The starting design was an 80-residue minibinder that laid two helices against its target, a transcription termination factor from Zymobacter (possibly a single domain of it).

Target: MKIKMMLGSIVLATTSLMTISAQAAVATTPEQAVQGYFSTLERGDENGFFELMKMPEAMNKLPAQQQTEAKHQVFAGMQGAVKQEGGLKSLEVSKAQAGQDSAHMIVHYKAVTNSGQTHEEDVPVVKVGTYWKVGQ

Starting binder: QEILEELFKAYFEAVQRLIREESRGKKGRRLSIHDIFYLIIEFVIEFLQSPNSGPSPPEIDRHVAKLLERFERRVRRRLQ

The two are predicted to dock like this:
């Protein structure tokens, strides 16, 4: 496995601190948002997962019970997709790159699942207040 | 609740099928887990906000089929 451990070591140290915290996830850096996105899925931390996501505004207009049900089903589906590949084996999160402006950035990740499949992609992250969330 | 769960399953199955079809080409764009999440949540919201989410089973089936068709078109566009 060609893991970029040099950059990953710095990110890993930060990620390890975030993974130890199983509380409501907040991200003060764009990289932490992406790492937390995957770690909350692996731990079953539904509330933490949705604290790290920039939800479509239309979700907030639904009745609270519908919001809860939709979030639960989405989270269960996302967990199922990862479990279908045997769970997450490794995750590399690169330094964020500038996006449209200082509040919008792009974070590259490489995730390998235990089935051997590789998922590598750039994800948008956006600053909401003082925290970063995955999404646009 | 049962309708939402079935809709969610249908969306995930459609995405998995489309990714398999495009992967045979080797040159298609990848669709990340994050992209799948956003597409699914947007279409689930559209279902919940639709006036066709009423109790009539045949109308619900037609509505779901139309949403699934639009969802698949969006996924294919993203995979190009």

The binder's second helix set I33, F37, Y38, I41 and I45 along a hydrophobic surface that included the target's F38, F49, F50, M53, P56, M59, V74 and M78. Its first helix rested F8 and F12 on the target helix around Q73 and G77. All structures and changes in binding described here were predicted by computer, and none was measured. Each variant was made from the best design so far, called the parent.

## Variant 1: E5Q and S32R

E5, in the first helix, lay against the target's Q73, and S32, in the loop before the second helix, met the target's E121. The substitutions were predicted to be tolerated, with no gain, and were not kept. Both new residues had the same partners, while the pose shifted and I33 lost the target's M78. A positive charge beside E121 brought no evident benefit in this pairing.

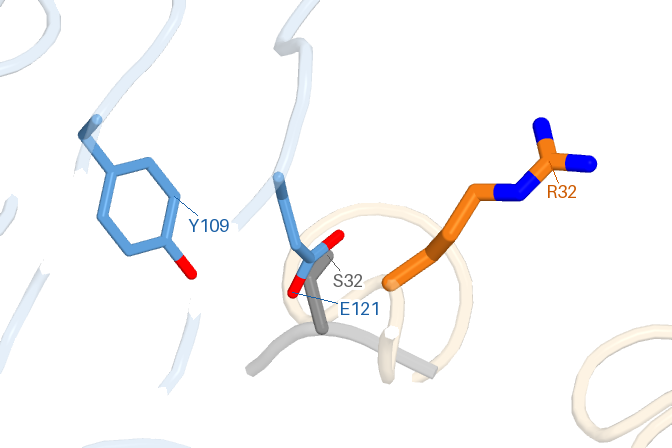
S32R near the target's Y109 and E121, with the old side chain in gray, the new one in orange and target residues in blue. These views use one predicted model apiece and draw its polar contacts as dashes; the discussion ignores those that don't recur across predictions.

## Variant 2: E5F and Y38P

E5 touched the target's Q73, while Y38 rested on the target's M53 and G135 and hydrogen-bonded to the backbone of K54. This variant came out behind in the prediction and could not be placed reliably on the target. Proline lacks the backbone NH that a helix relies on, so it may have disturbed the second helix.

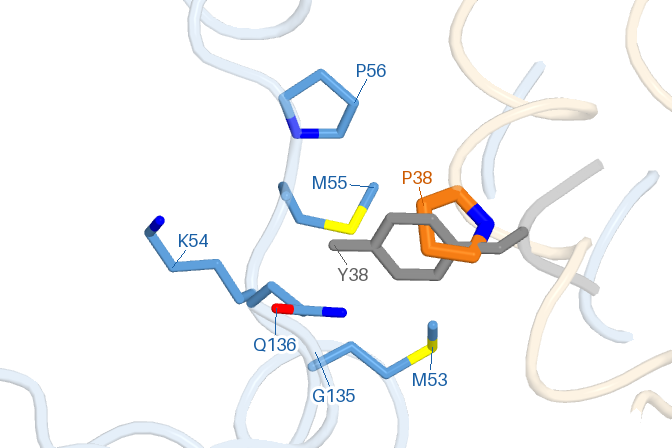
Y38P, with the target's M53, K54, P56 and G135.

## Variant 3: Y38E and I41Y

Y38 was replaced along with I41, which sat a turn away against the target's P56, M59 and V74. The pair was expected to hurt. No dependable pose emerged, leaving the cause uncertain, though a large tyrosine with a polar tip might fit poorly on that hydrophobic patch.

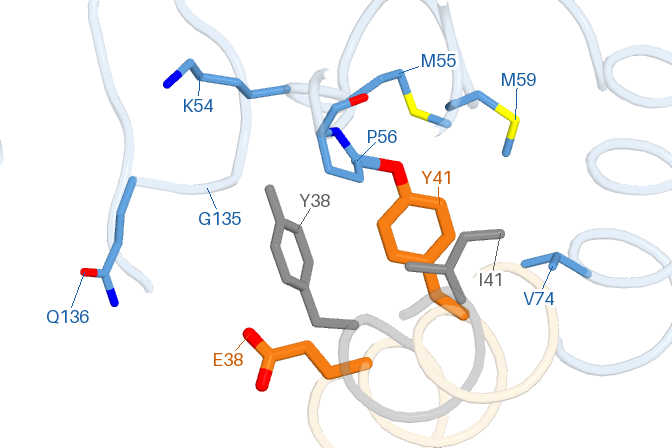
I41Y and Y38E, with the target's K54, P56, M59, V74 and G135.

## Variant 4: I33D and Y38E

I33 nestled against the target's F38 and M78, and the binder's Y38 against M53 and G135. Making both acidic left predicted binding about level, and the parent stayed. In a shifted pose, D33 only grazed the target's Y109 and E121, E38 had no lasting partner, and L48 gained the target's Q66. The contacts do not explain why losing so much packing cost so little.

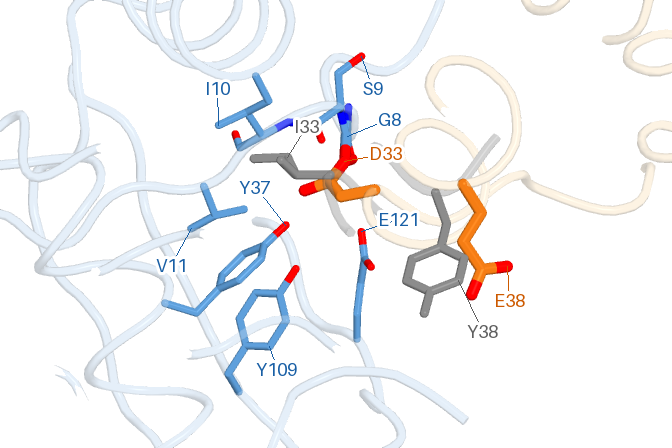
I33D and Y38E, with target residues including Y37, Y109 and E121.

## Variant 5: I33F and I41L

Two isoleucines were exchanged for other hydrophobic residues: I33, on the target's F38 and M78, and I41, on its P56, M59 and V74. The combination was predicted to be advantageous and became the parent.

The pose moved, and F33 kept the old partners while reaching the target's V82, T113 and H119. L41 traded the target's M59 for M55, and the first helix gave up some contacts. The larger ring probably filled space that isoleucine had left empty, although the leucine may share the credit.

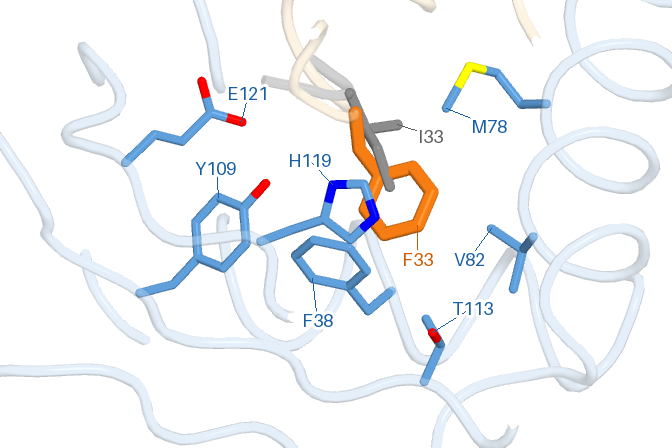
I33F among the target's F38, M78, V82, T113 and H119.

## Variant 6: F8M and F12L

In the new parent, the first helix's F8 leaned on the target's Q73, and F12 on its G77. Replacing both rings made little difference to the prediction, and the parent was retained. M8 reached the target's E69 and Q73, and L12 also settled on Q73. In this pose, fairly large aliphatic side chains seemed able to stand in for aromatic ones.

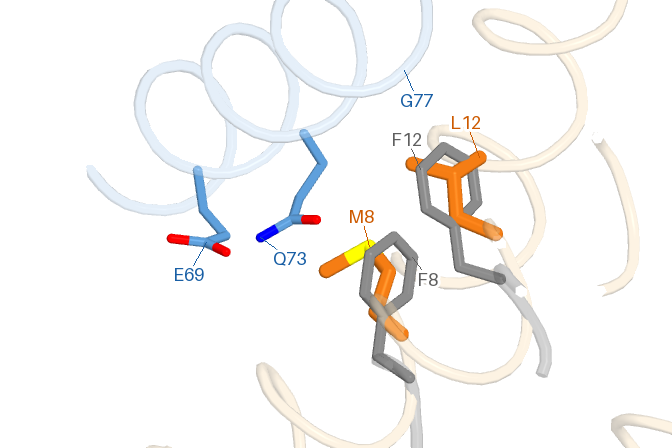
F8M and F12L beside the target's E69, Q73 and G77.

## Variant 7: F37V and Q49F

The binder's F37 sat among the target's F49, F50, M53, V74 and M78, while the binder's Q49 touched the target's L62. These substitutions were predicted to be damaging. V37 no longer reached the target's two phenylalanines, though the new ring at binder position 49 found the target's A58, K61 and L62. Extra packing at the edge apparently could not make up for an underfilled central pocket.

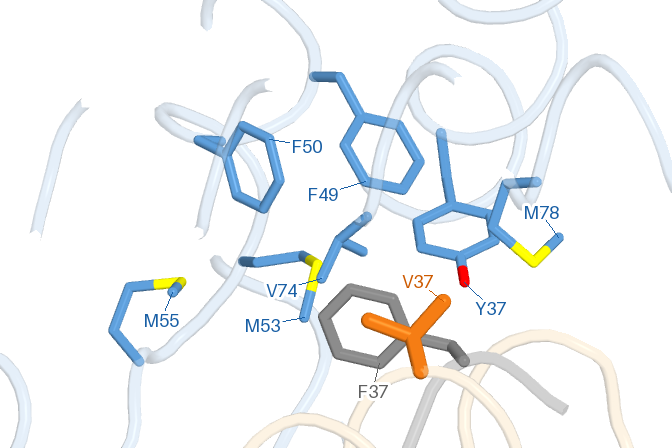
F37V among the target's F49, F50, M53, V74 and M78.

## Variant 8: Q16E and S32P

Q16, in the first helix, only brushed the target's G77, and S32 hydrogen-bonded to the target's E121. The variant came out far ahead in the prediction, and both substitutions were carried forward.

E16 lightly touched the target's Q84, and P32 lay against E121 without the hydrogen bond. The binder's L4 and E5 regained the target's E69 and Q73. These modest changes hardly explain so large a gain. Proline often suits the entrance to a helix and may have steadied the neighboring F33 and H34, but neither substitution was tried alone.

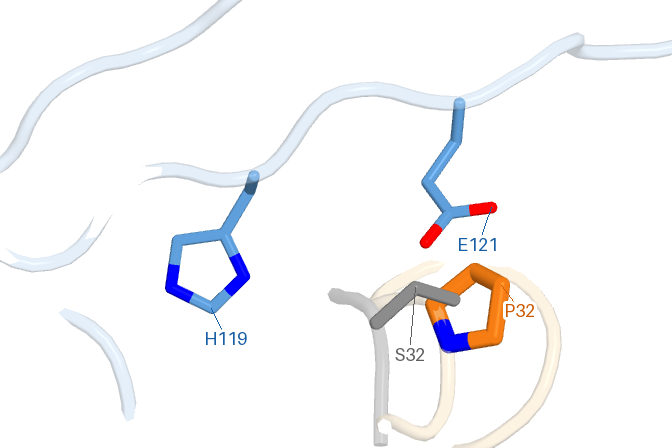
S32P beside the target's H119 and E121.

## Variant 9: I36Y and V44A

Both positions lay in the second helix, where I36 skimmed the target's M78 and V44 had no consistent target partner. Together the changes were expected to hurt. Y36 lay on the target's M78 and A81, and A44 just reached its V74. Nearby, the backbone of H34 switched its hydrogen bond from the target's Y37 to E121. Tyrosine may have unsettled the start of the helix, or alanine may have weakened the binder's own core.

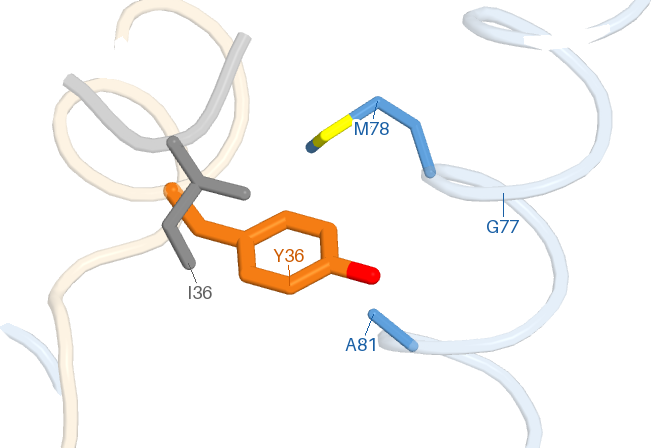
I36Y beside the target's G77, M78 and A81.

## Variant 10: I36Y and P51V

I36, at the fringe of the target's M78, was changed together with P51, a loop residue with no regular target contact. The prediction put this variant behind the parent. Y36 again met the target's M78 and A81, but the pose shifted and L4, E5 and F8 lost packing contacts. Two setbacks sharing I36Y suggest that the bulky ring was unwelcome, though neither isolated it.

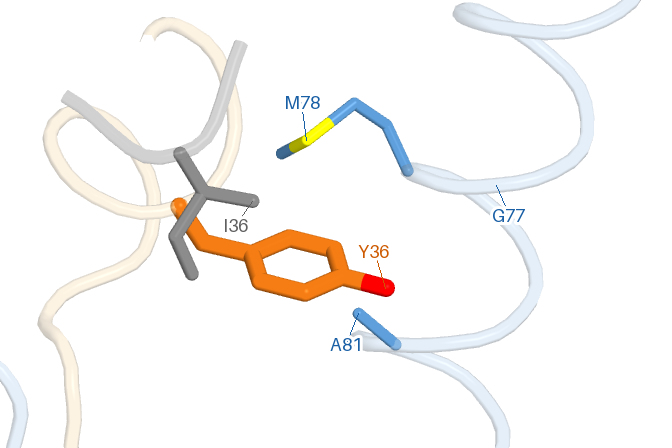
I36Y, with the target's G77, M78 and A81 drawn.

## Variant 11: E16K and Y38F

E16 made glancing contact with the target's Q84. Y38 rested on the target's M53 and G135 and, in this parent, hydrogen-bonded to the backbones of its K54 and V134. The pair was predicted to be tolerated and was not adopted. K16 remained peripheral, while the new phenylalanine kept the ring's packing without the hydrogen bonds. This suggests that neither the hydroxyl nor a negative charge at position 16 was essential.

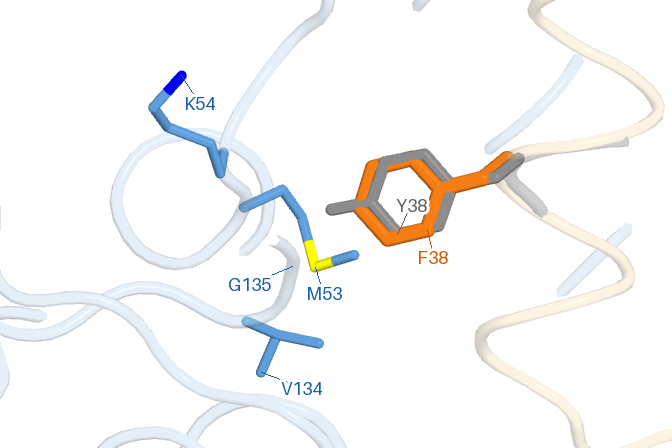
Y38F beside the target's M53, K54, V134 and G135.

## Variant 12: E5S and H34Q

E5 touched the target's Q73. H34 lay against V123 and P124 on a target strand, with its backbone bonded to the target's Y37. This variant fell far behind in the prediction. Q34 kept the backbone bond and added a hydrogen bond to the target's Y109, but lost the strand packing, while S5 scarcely reached Q73. The binder's D35 also came close to the like-charged target residue E121. A new polar contact was probably a poor exchange for histidine's flat ring.

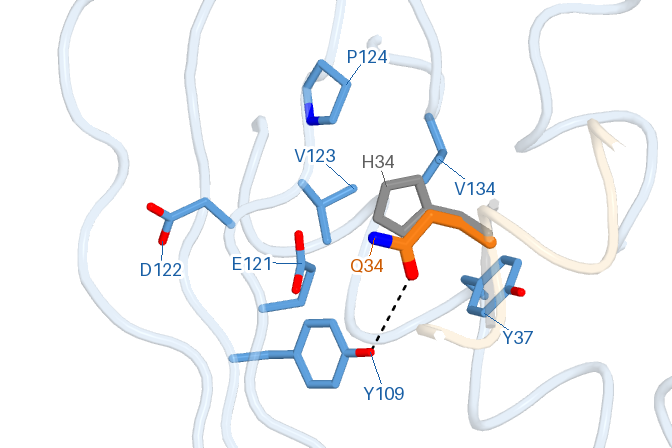
H34Q among the target's Y37, Y109, E121, V123 and P124.

## Variant 13: E5D and Y38F

E5, next to the target's Q73, was shortened, and Y38 lost the hydroxyl that bonded to the target's backbone. The result was predicted to be damaging. D5 still touched Q73, and the phenylalanine lay on the target's M53, V134 and G135. Since Y38F had been tolerated alongside E16K, suspicion falls on aspartate, a poor helix former, though the lost hydrogen bonds may have contributed.

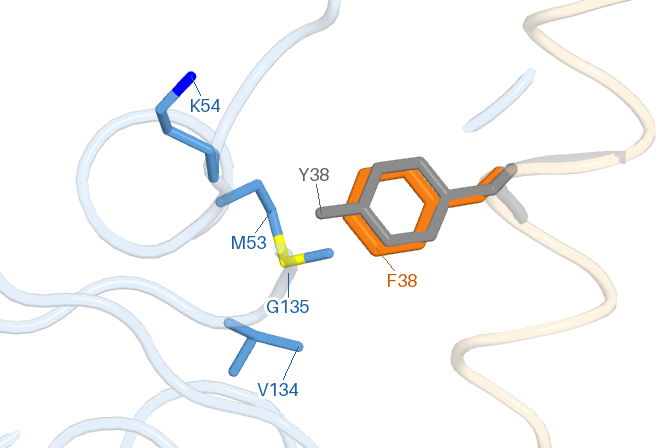
Y38F, with the target's M53, K54, V134 and G135 drawn.

## Variant 14: E5T and F37L

E5 met the target's Q73, and F37 filled the pocket lined by the target's F49, F50, M53, M55, V74 and M78. These substitutions were expected to hurt badly. T5 gained a hydrogen bond to Q73, but L37 lost F50 and M55, and the binder's H34 slipped from the target's Y37 and P124. As with valine, a smaller aliphatic residue seemed unable to replace the ring, although threonine could also have weakened the first helix.

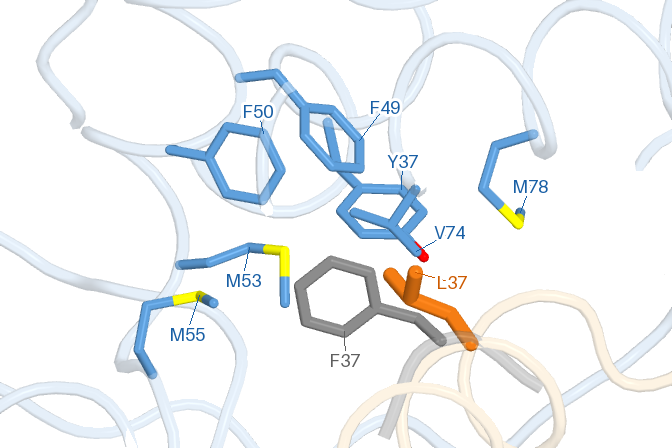
F37L among the target's F49, F50, M53, M55, V74 and M78.

## Variant 15: F12M and Y38K

F12 covered the target's V74, G77 and M78, while Y38 joined packing on the target's M53 and G135 with hydrogen bonds to its backbone. Predicted binding dropped sharply. M12 only brushed the target's Q73, and K38 found no stable partner. Flexible chains in place of both rings probably loosened the hold of both helices at once.

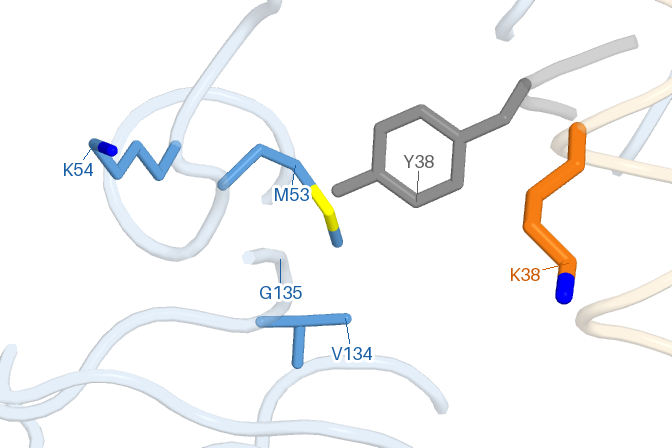
Y38K near the target's M53, K54, V134 and G135.

## Variant 16: F12V and Y38L

The same rings, F12 over the target's V74, G77 and M78 and Y38 beside its M53 and G135, gave way to branched hydrophobic residues. This was predicted to be severely damaging. V12 touched the target's Q73 and G77 but missed V74 and M78, and L38 made no persistent contact. Hydrophobic character alone appeared insufficient without the reach and shape of the rings, though the loss cannot be divided between the two sites.

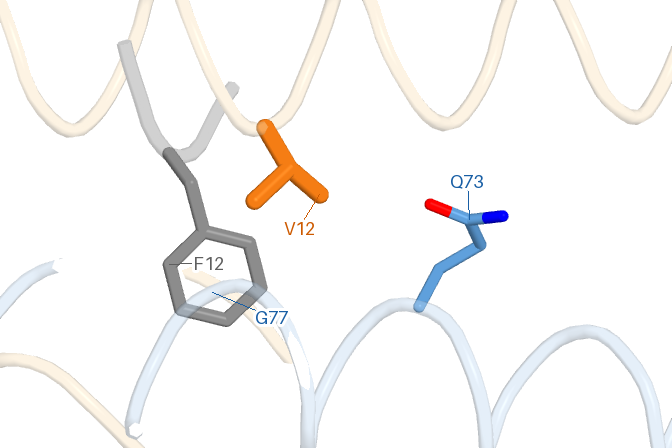
F12V beside the target's Q73 and G77, with the old binder laid onto the new pose.

## The final design and what the target favors

The best design was variant 8, which carried Q16E, S32P, I33F and I41L. It came out far ahead of the start in the prediction, with a confidently modelled interface.

Final binder: QEILEELFKAYFEAVERLIREESRGKKGRRLPFHDIFYLILEFVIEFLQSPNSGPSPPEIDRHVAKLLERFERRVRRRLQ

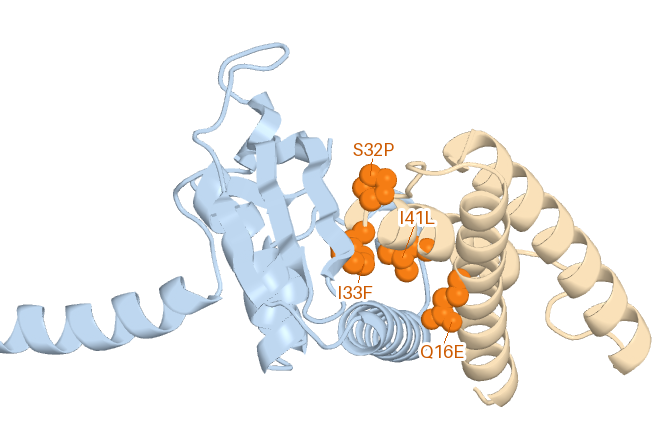
The final complex, with the target in pale blue, the binder in pale orange and the side chains that differ from the start as orange spheres.

The predictions favored a helix that filled the target's hydrophobic surface with rings. On the binder, that meant F37 reaching the target's F49 and F50, F33 spanning its F38, M78 and V82, and H34 lying on its V123 and P124. Binder position 38 appeared to prefer an aromatic residue in the final pose, although the starting design tolerated glutamate there alongside I33D.

Farther along, the binder's aliphatic L41, I45 and L48 covered the target's P56, M59 and L62. Proline at binder position 32 was favored together with E16, whose charge seemed to matter little. The first helix was best served by a sizeable hydrophobic residue at position 12, where phenylalanine was retained and leucine was tolerated in an earlier parent.

The predictions argued against shrinking F37, exchanging H34 for glutamine, putting tyrosine at 36 or proline at 38, and removing the rings at 12 and 38 together. Because substitutions came in pairs, each warning about a single position is an inference. New hydrogen bonds and added contacts at the rim did not rescue variants that had lost the central ring packing.